# Shaping a minibinder against a bacterial nucleotidyltransferase

The binder covers a largely helical surface of a bacterial nucleotidyltransferase family protein, where nonpolar side chains lie among lysine and arginines. Two helices and their connecting loop supply its contacts. All structures here are models, and every binding verdict is predicted from the modeled interface, not measured.

Target: MMPEPQRTHVLELLAALGPAADDFVVAGAQAMKFAVAEARATKDVDFVLNVLALRDQPLSLADTLAKLGYAPVPESRNFQFVKPIPHSKETMRIEFMAPEEFKRHNDIRVDIQRGVHARACAGGSIAVEQSDPRTISGNRPDGTTFAGQIRVTRPHALVMLKLLALVDRYNNIRGPKEARHDREEAQTHAFCRDPASRRGHSLVQYRLRFAISA

Starting binder: EEEEEEEEEEEEVLEMFEEIFEMLDEMEEEIDEIIKEGDYPKFDKEDFEKFMEEAVEYLVNAIKFRKKQR

Structure prediction before any mutation:
Amino acid sequence: MMPEPQRTHVLELLAALGPAADDFVVAGAQAMKFAVAEARATKDVDFVLNVLALRDQPLSLADTLAKLGYAPVPESRNFQFVKPIPHSKETMRIEFMAPEEFKRHNDIRVDIQRGVHARACAGGSIAVEQSDPRTISGNRPDGTTFAGQIRVTRPHALVMLKLLALVDRYNNIRGPKEARHDREEAQTHAFCRDPASRRGHSLVQYRLRFAISA
Amino acid sequence: EEEEEEEEEEEEVLEMFEEIFEMLDEMEEEIDEIIKEGDYPKFDKEDFEKFMEEAVEYLVNAIKFRKKQR
């Protein structure tokens, strides 16, 4: 289950969203926490959005977020929002993602409603389809008890989303900078001596040994 | 007794997915740092491609294992 302080503020958000909450699907590290109690949680809460349903939603998402104290993070152009947590140095941060097929030409963003965008996400439709409703309960910030349903992406789909995100990073490094990248590769010879770039290999080898032992 | 074994095997598969997820998350952070700093010489394409192949194989094996248990 989602840890505090995120749980209290997500409960507040779900209550304010009402039926619209069905179109928000938890993904990322917080989603993994629902399936594996020992999973590392992040401070951010990632949602994949049902774009068509929310575009037709009469409830203003921007107004709802603002009433709860969320403000857009300037660099995100309305796909990340942050809320101060009373009596804490921590902040509540949420990020919106959406299936990339809904993105605008020449933009990494998907339009949801006025004042609310989402970052295009490869495999985002998988996250929505491969999800289950899960019960989340506790107290809202005003101390009142709330229990509701929130959709959570399944663990195998979370892994697939990460794989696709890594493919996108690889393509971004190679695609737009191919000619410039060739010159930098000629210089890479001097930097291939640092084994720190192979940390992923060590972790993969460790996990393979674990799988064989099991 | 049979239901208990299925729950333990299902939990093990979920933990495998979590481990893969953490591994991929760490790689994503390393790549994002490279992009942010513009330090592209640290990006080793051959190592990355091998890492991805191994991660995909591991995920496929975990999915096949889960299907056999159902």

Each mutant is built on and compared with the template, the best design so far. Changes always refer to binder residues.

## Mutant 1

In E12→M/E19→D/E28→K/L59→M, E28 normally forms salt bridges with target K162 and R169, while L59 touches target V159 and M160. Computed binding drops sharply, leaving no reliable pose. Placing lysine beside two positive side chains probably causes repulsion.

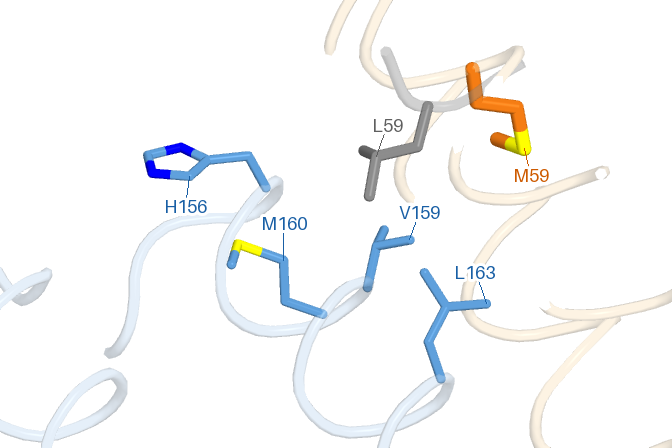
L59→M, overlaid on the template pose near target V159 and M160, with the old side chain gray, the new orange and target residues blue. Throughout, dashed lines are the polar contacts of just the one model drawn; the text counts only contacts that most of the models share.

## Mutant 2

E22→Y/D47→N/K50→A/V56→L alters E22, paired with target R40, and V56, which touches target L163. The calculation disfavors it. Y22 rests against R40 and L56 meets target V204 and R207 instead, perhaps poor exchanges for the original contacts.

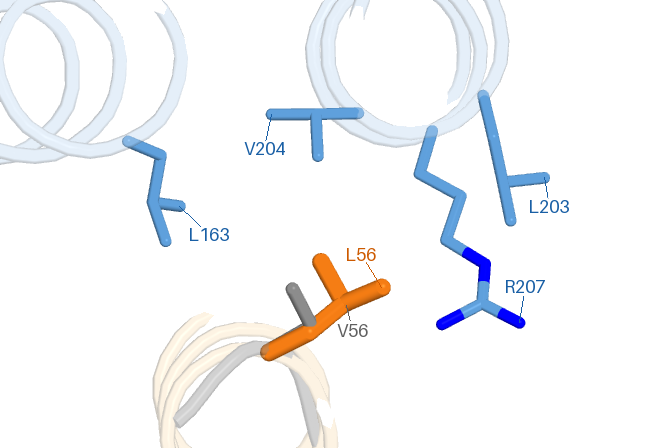
V56→L near target L163, V204 and R207, with the template overlaid on the new pose.

## Mutant 3

E22→M/L24→K/E30→Q/E49→Q includes L24, nestled against target K162, L163 and L166, and E49, hydrogen-bonded to target Y170. It is predicted to impair binding severely, and its placement is uncertain. A charge at position 24 probably suits those leucines poorly.

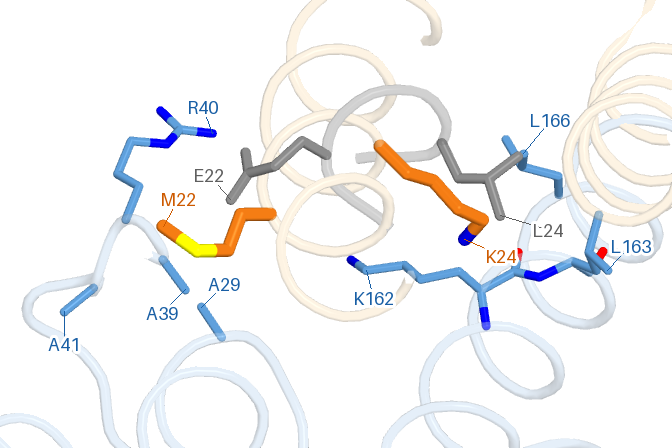
L24→K and E22→M, overlaid on the template pose near target R40, K162, L163 and L166.

## Mutant 4

F17→M/L24→H/I31→L/Y40→F replaces side chains touching target P155/H156, K162/L163/L166, R169 and I173, respectively. Computed binding falls steeply, with no dependable pose. Polarity at position 24 is again a suspect, though all four changes disturb packing residues.

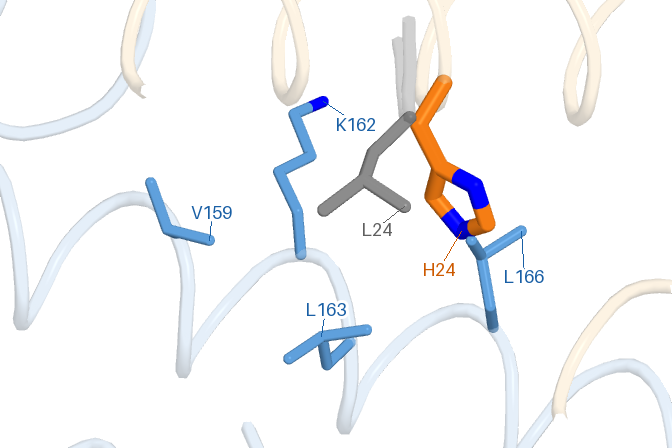
L24→H, overlaid on the template pose near target K162, L163 and L166.

## Mutant 5

In E22→Q/E26→A/I31→V/Y58→F, the contacting residues are E22, at target R40, and I31, at target R169. Computed binding goes down. V31 keeps R169 and adds target I173, but neutral Q22 loses its salt bridge, which may matter in this template.

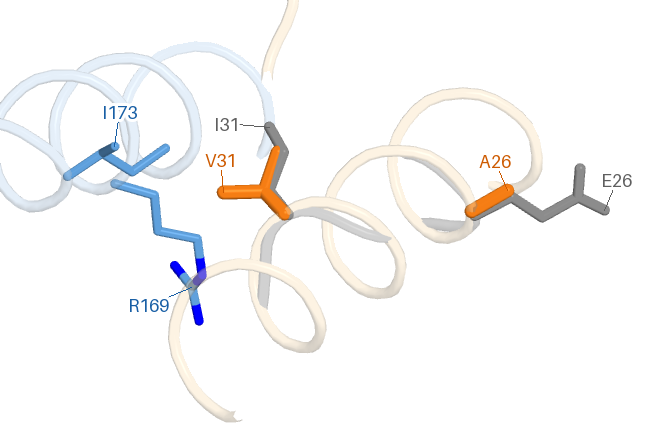
I31→V and E26→A with target R169 and I173, the template overlaid on the new pose.

## Mutant 6

L14→F/E29→D/F43→E/E49→L affects L14 at target P155, F43 at target Y170 and I173, and E49 at Y170. The calculation strongly disfavors it. The binder adopts another pose, in which none of the new residues holds a contact. Losing both a ring and a hydrogen bond may release Y170.

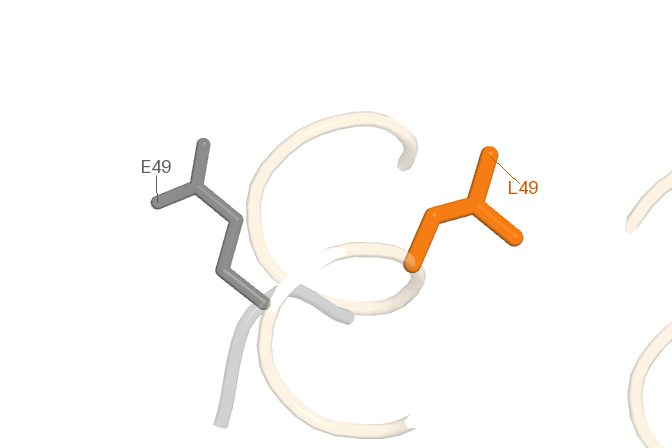
E49→L, with the template overlaid on the new pose and no target residue near enough to draw.

## Mutant 7

E19→Q/F21→L/F48→M/F51→Y alters two well-packed rings: F21 sits among target G28, A29, M32, L158, V159 and K162, and F48 against target L166 and Y170. Predicted binding is greatly impaired, and no convincing pose emerges. Leucine and methionine probably cannot replace those broad aromatic faces.

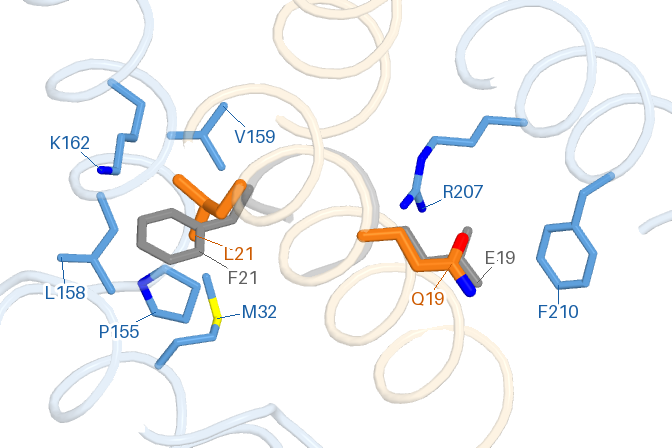
F21→L and E19→Q, overlaid on the template pose near target M32, L158, V159 and K162.

## Mutant 8

L14→N/F21→Y/D25→E/F51→R changes F21 in its pocket, L14 at target P155, D25 between target R40 and K162, and F51, which grazes target L166. It is predicted to improve binding and becomes the template.

Y21 keeps the ring's contacts and adds a hydrogen bond to the target A29 backbone. N14 touches target A35, E25 pairs only with R40, binder E22 loses its bridge, and R51 makes no steady contact. Satisfying a hydroxyl without sacrificing packing plausibly helps, although that change is not tested alone.

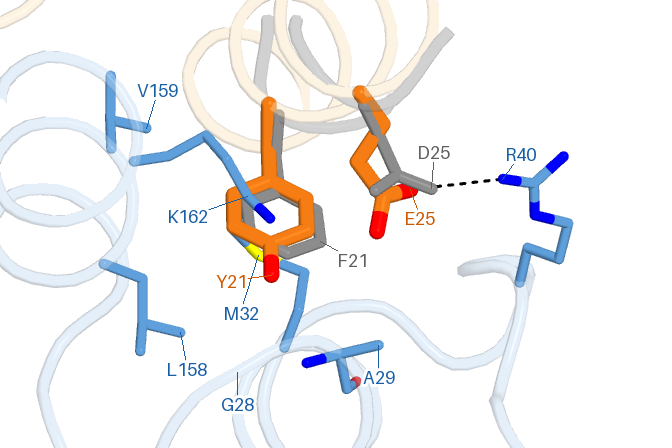
F21→Y and D25→E near target A29, M32, R40 and K162, with the previous template overlaid on the new pose.

## Mutant 9

N14→H/E28→N/A55→F/L59→A involves N14 at target A35, E28 at target K162 and R169, A55 beside target L163, and L59 at target V159. Computed binding plunges, and the pose is unresolved. Asparagine cannot form E28's salt bridges, and a ring at position 55 may crowd the interface.

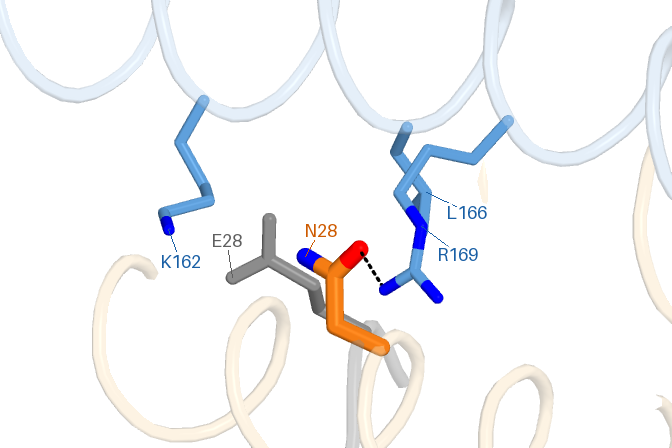
E28→N with target K162, L166 and R169.

## Mutant 10

F17→W/I31→F/F48→I/E53→K reshapes F17 at target P155, H156 and V159, I31 at target R169, and F48 at target L166 and Y170. This combination is heavily disfavored by the calculation. W17 keeps its partners and F31 gains some, but I48 and binder M52 both lose L166. Rearranged packing around that leucine may be responsible.

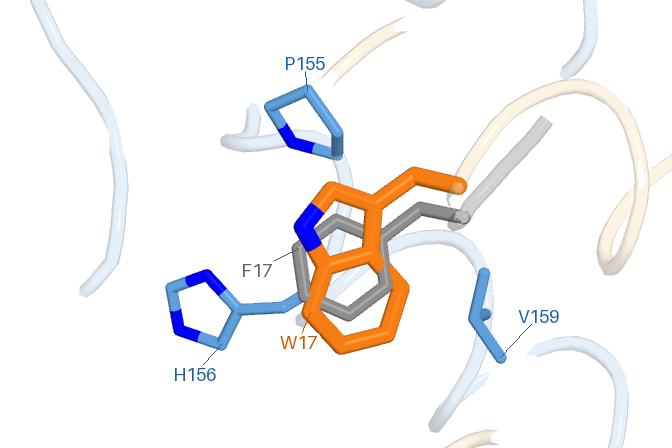
F17→W with target P155, H156 and V159.

## Mutant 11

N14→K/F17→L/E22→S/E53→W revisits N14, on target A35, and F17, on target P155, H156 and V159. It is predicted to impair binding. K14 only brushes the target, L17 retains its partners, and W53 reaches target P195. The smaller leucine may cover its patch less fully.

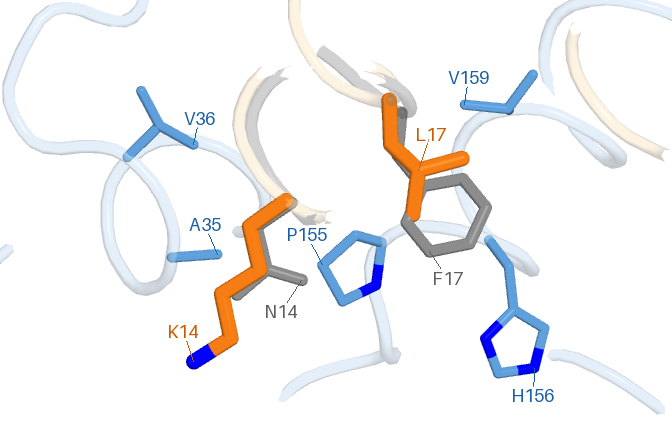
F17→L and N14→K with target A35, V36, P155, H156 and V159.

## Mutant 12

F17→Y/I35→N/Y40→E/I63→A changes F17 again, along with I35 and Y40, which both touch target I173. Computed binding declines. Y17 keeps its contacts and N35 hydrogen-bonds to the target R174 backbone, but neither N35 nor E40 covers I173. That loss, or binder E28's broken bridge to target R169, could explain it.

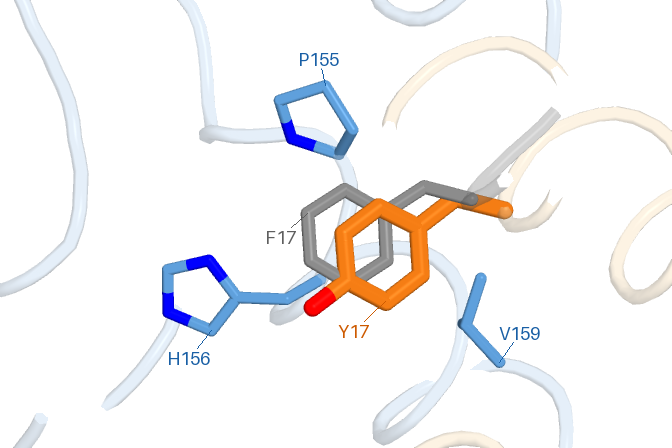
F17→Y with target P155, H156 and V159.

## Mutant 13

In E15→R/D32→E/K45→Q/R66→L, E15 and K45 lie near like charges, target E38 and R174. D32 pairs with target R169, and R66 hydrogen-bonds to target H156. Computed binding is essentially unchanged, so the template stays. Q45 hydrogen-bonds to target Y170 and E32 keeps the bridge, but L66 loses H156, possibly offsetting the reduced repulsion.

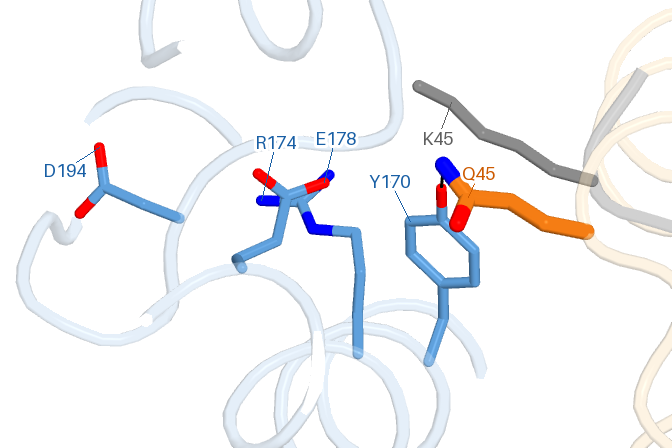
K45→Q with target Y170 and R174.

## Mutant 14

E18→Q/I34→M/E49→D/A55→E alters E18 at target M32, V36 and A39, I34 at target I173, E49 at target Y170, and A55 beside target L163. The calculation weighs heavily against it. The pose shifts, and of the new residues only Q18 keeps its contacts. Aspartate may be too short to reach Y170, and E55 puts charge near a nonpolar patch.

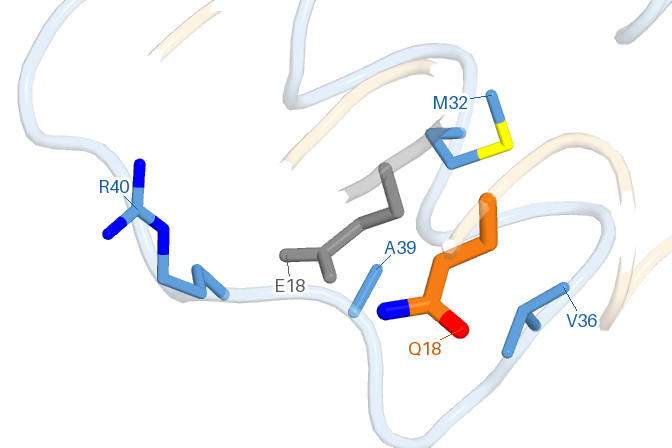
E18→Q with target M32, V36, A39 and R40.

## Mutant 15

E18→Q/I20→L/E57→D/K67→A repeats the change at E18 and varies I20, which touches target V159. Predicted binding holds about level, and the template is retained. Both positions keep their partners, D57 pairs with target R207, and binder E22 takes over target R40 from E25 and E29. E18→Q therefore seems tolerated, pointing to its companions in mutant 14.

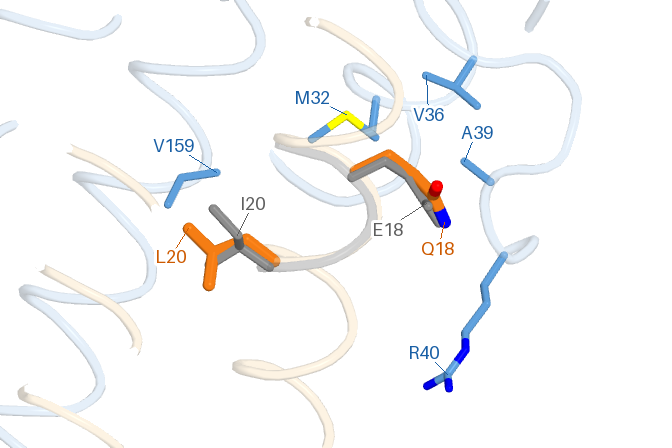
E18→Q and I20→L with target M32, V36, A39 and V159.

## Mutant 16

E15→K/I31→T/K45→Q/V60→Q changes E15 near target E38, I31 on target R169, K45 at target Y170 and R174, and the noncontacting V60. Computed binding goes up, making this the template.

T31 hydrogen-bonds to R169 while touching target I173, and Q45 hydrogen-bonds to Y170. Both like-charge pairings disappear. Mutant 13 also removed them without a net gain, so threonine may contribute: it is branched like isoleucine but offers a hydroxyl. The other differences prevent a firm assignment.

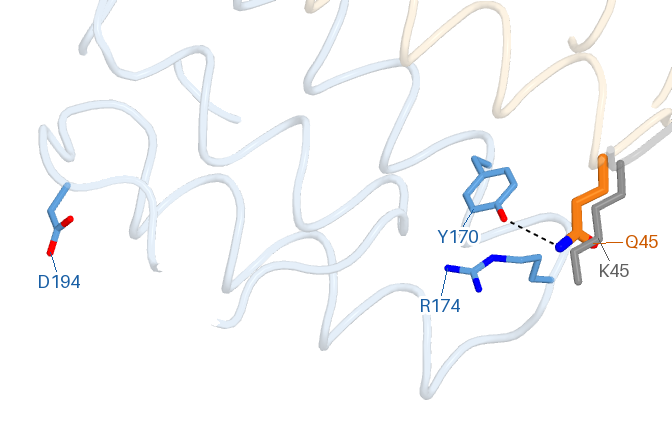
K45→Q with target Y170 and R174.

## Mutant 17

K15→R/E28→L/F48→I/V56→S includes E28 at target K162 and R169, F48 at target L166 and Y170, and V56 at target L163. It is predicted to impair binding greatly. The pose shifts: L28 makes packing contacts but no salt bridges, I48 loses L166, and S56 leaves L163. Added packing apparently cannot make up for these losses.

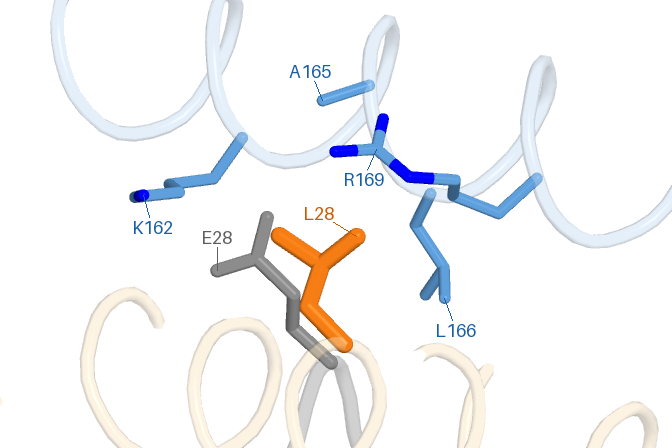
E28→L with target K162, A165, L166 and R169.

## What the target asks of a binder

Mutant 16 is the best design overall, carrying L14→N/E15→K/F21→Y/D25→E/I31→T/K45→Q/F51→R/V60→Q.

Final binder: EEEEEEEEEEEEVNKMFEEIYEMLEEMEEETDEIIKEGDYPKFDQEDFEKRMEEAVEYLQNAIKFRKKQR

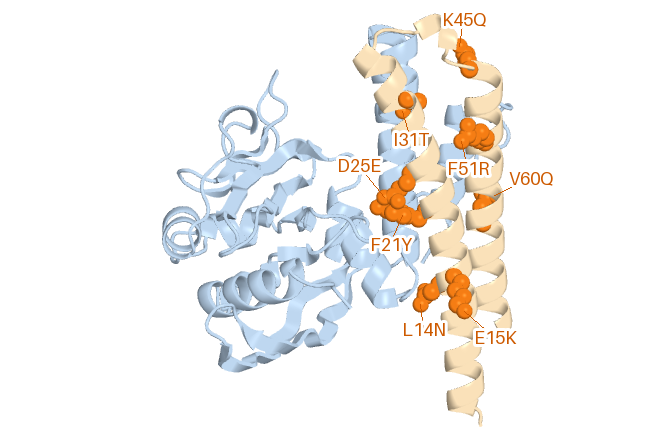
The final complex, with the target pale blue, the binder pale orange and changed side chains as orange spheres.

Because changes come in groups, individual preferences remain inferences. The predictions favor a nonpolar core: binder F17 over target P155 and H156, L24 and M52 against target L163 and L166, F48 against L166 and Y170, and I20 and L59 on target V159. Binder position 21 suits an aromatic ring, with tyrosine also reaching the target A29 backbone.

Around that core, they favor acidic binder residues at 28 and 32, facing target K162 and R169, and a small hydroxyl-bearing residue at 31. Binder Q45 and E49 hydrogen-bond to target Y170, while I35, Y40 and F43 cover target I173.

The calculations argue against removing the acid at binder position 28, making 24 polar, replacing phenylalanine at 17 or 48, substituting E49, enlarging A55, or stripping the nonpolar cover from target I173.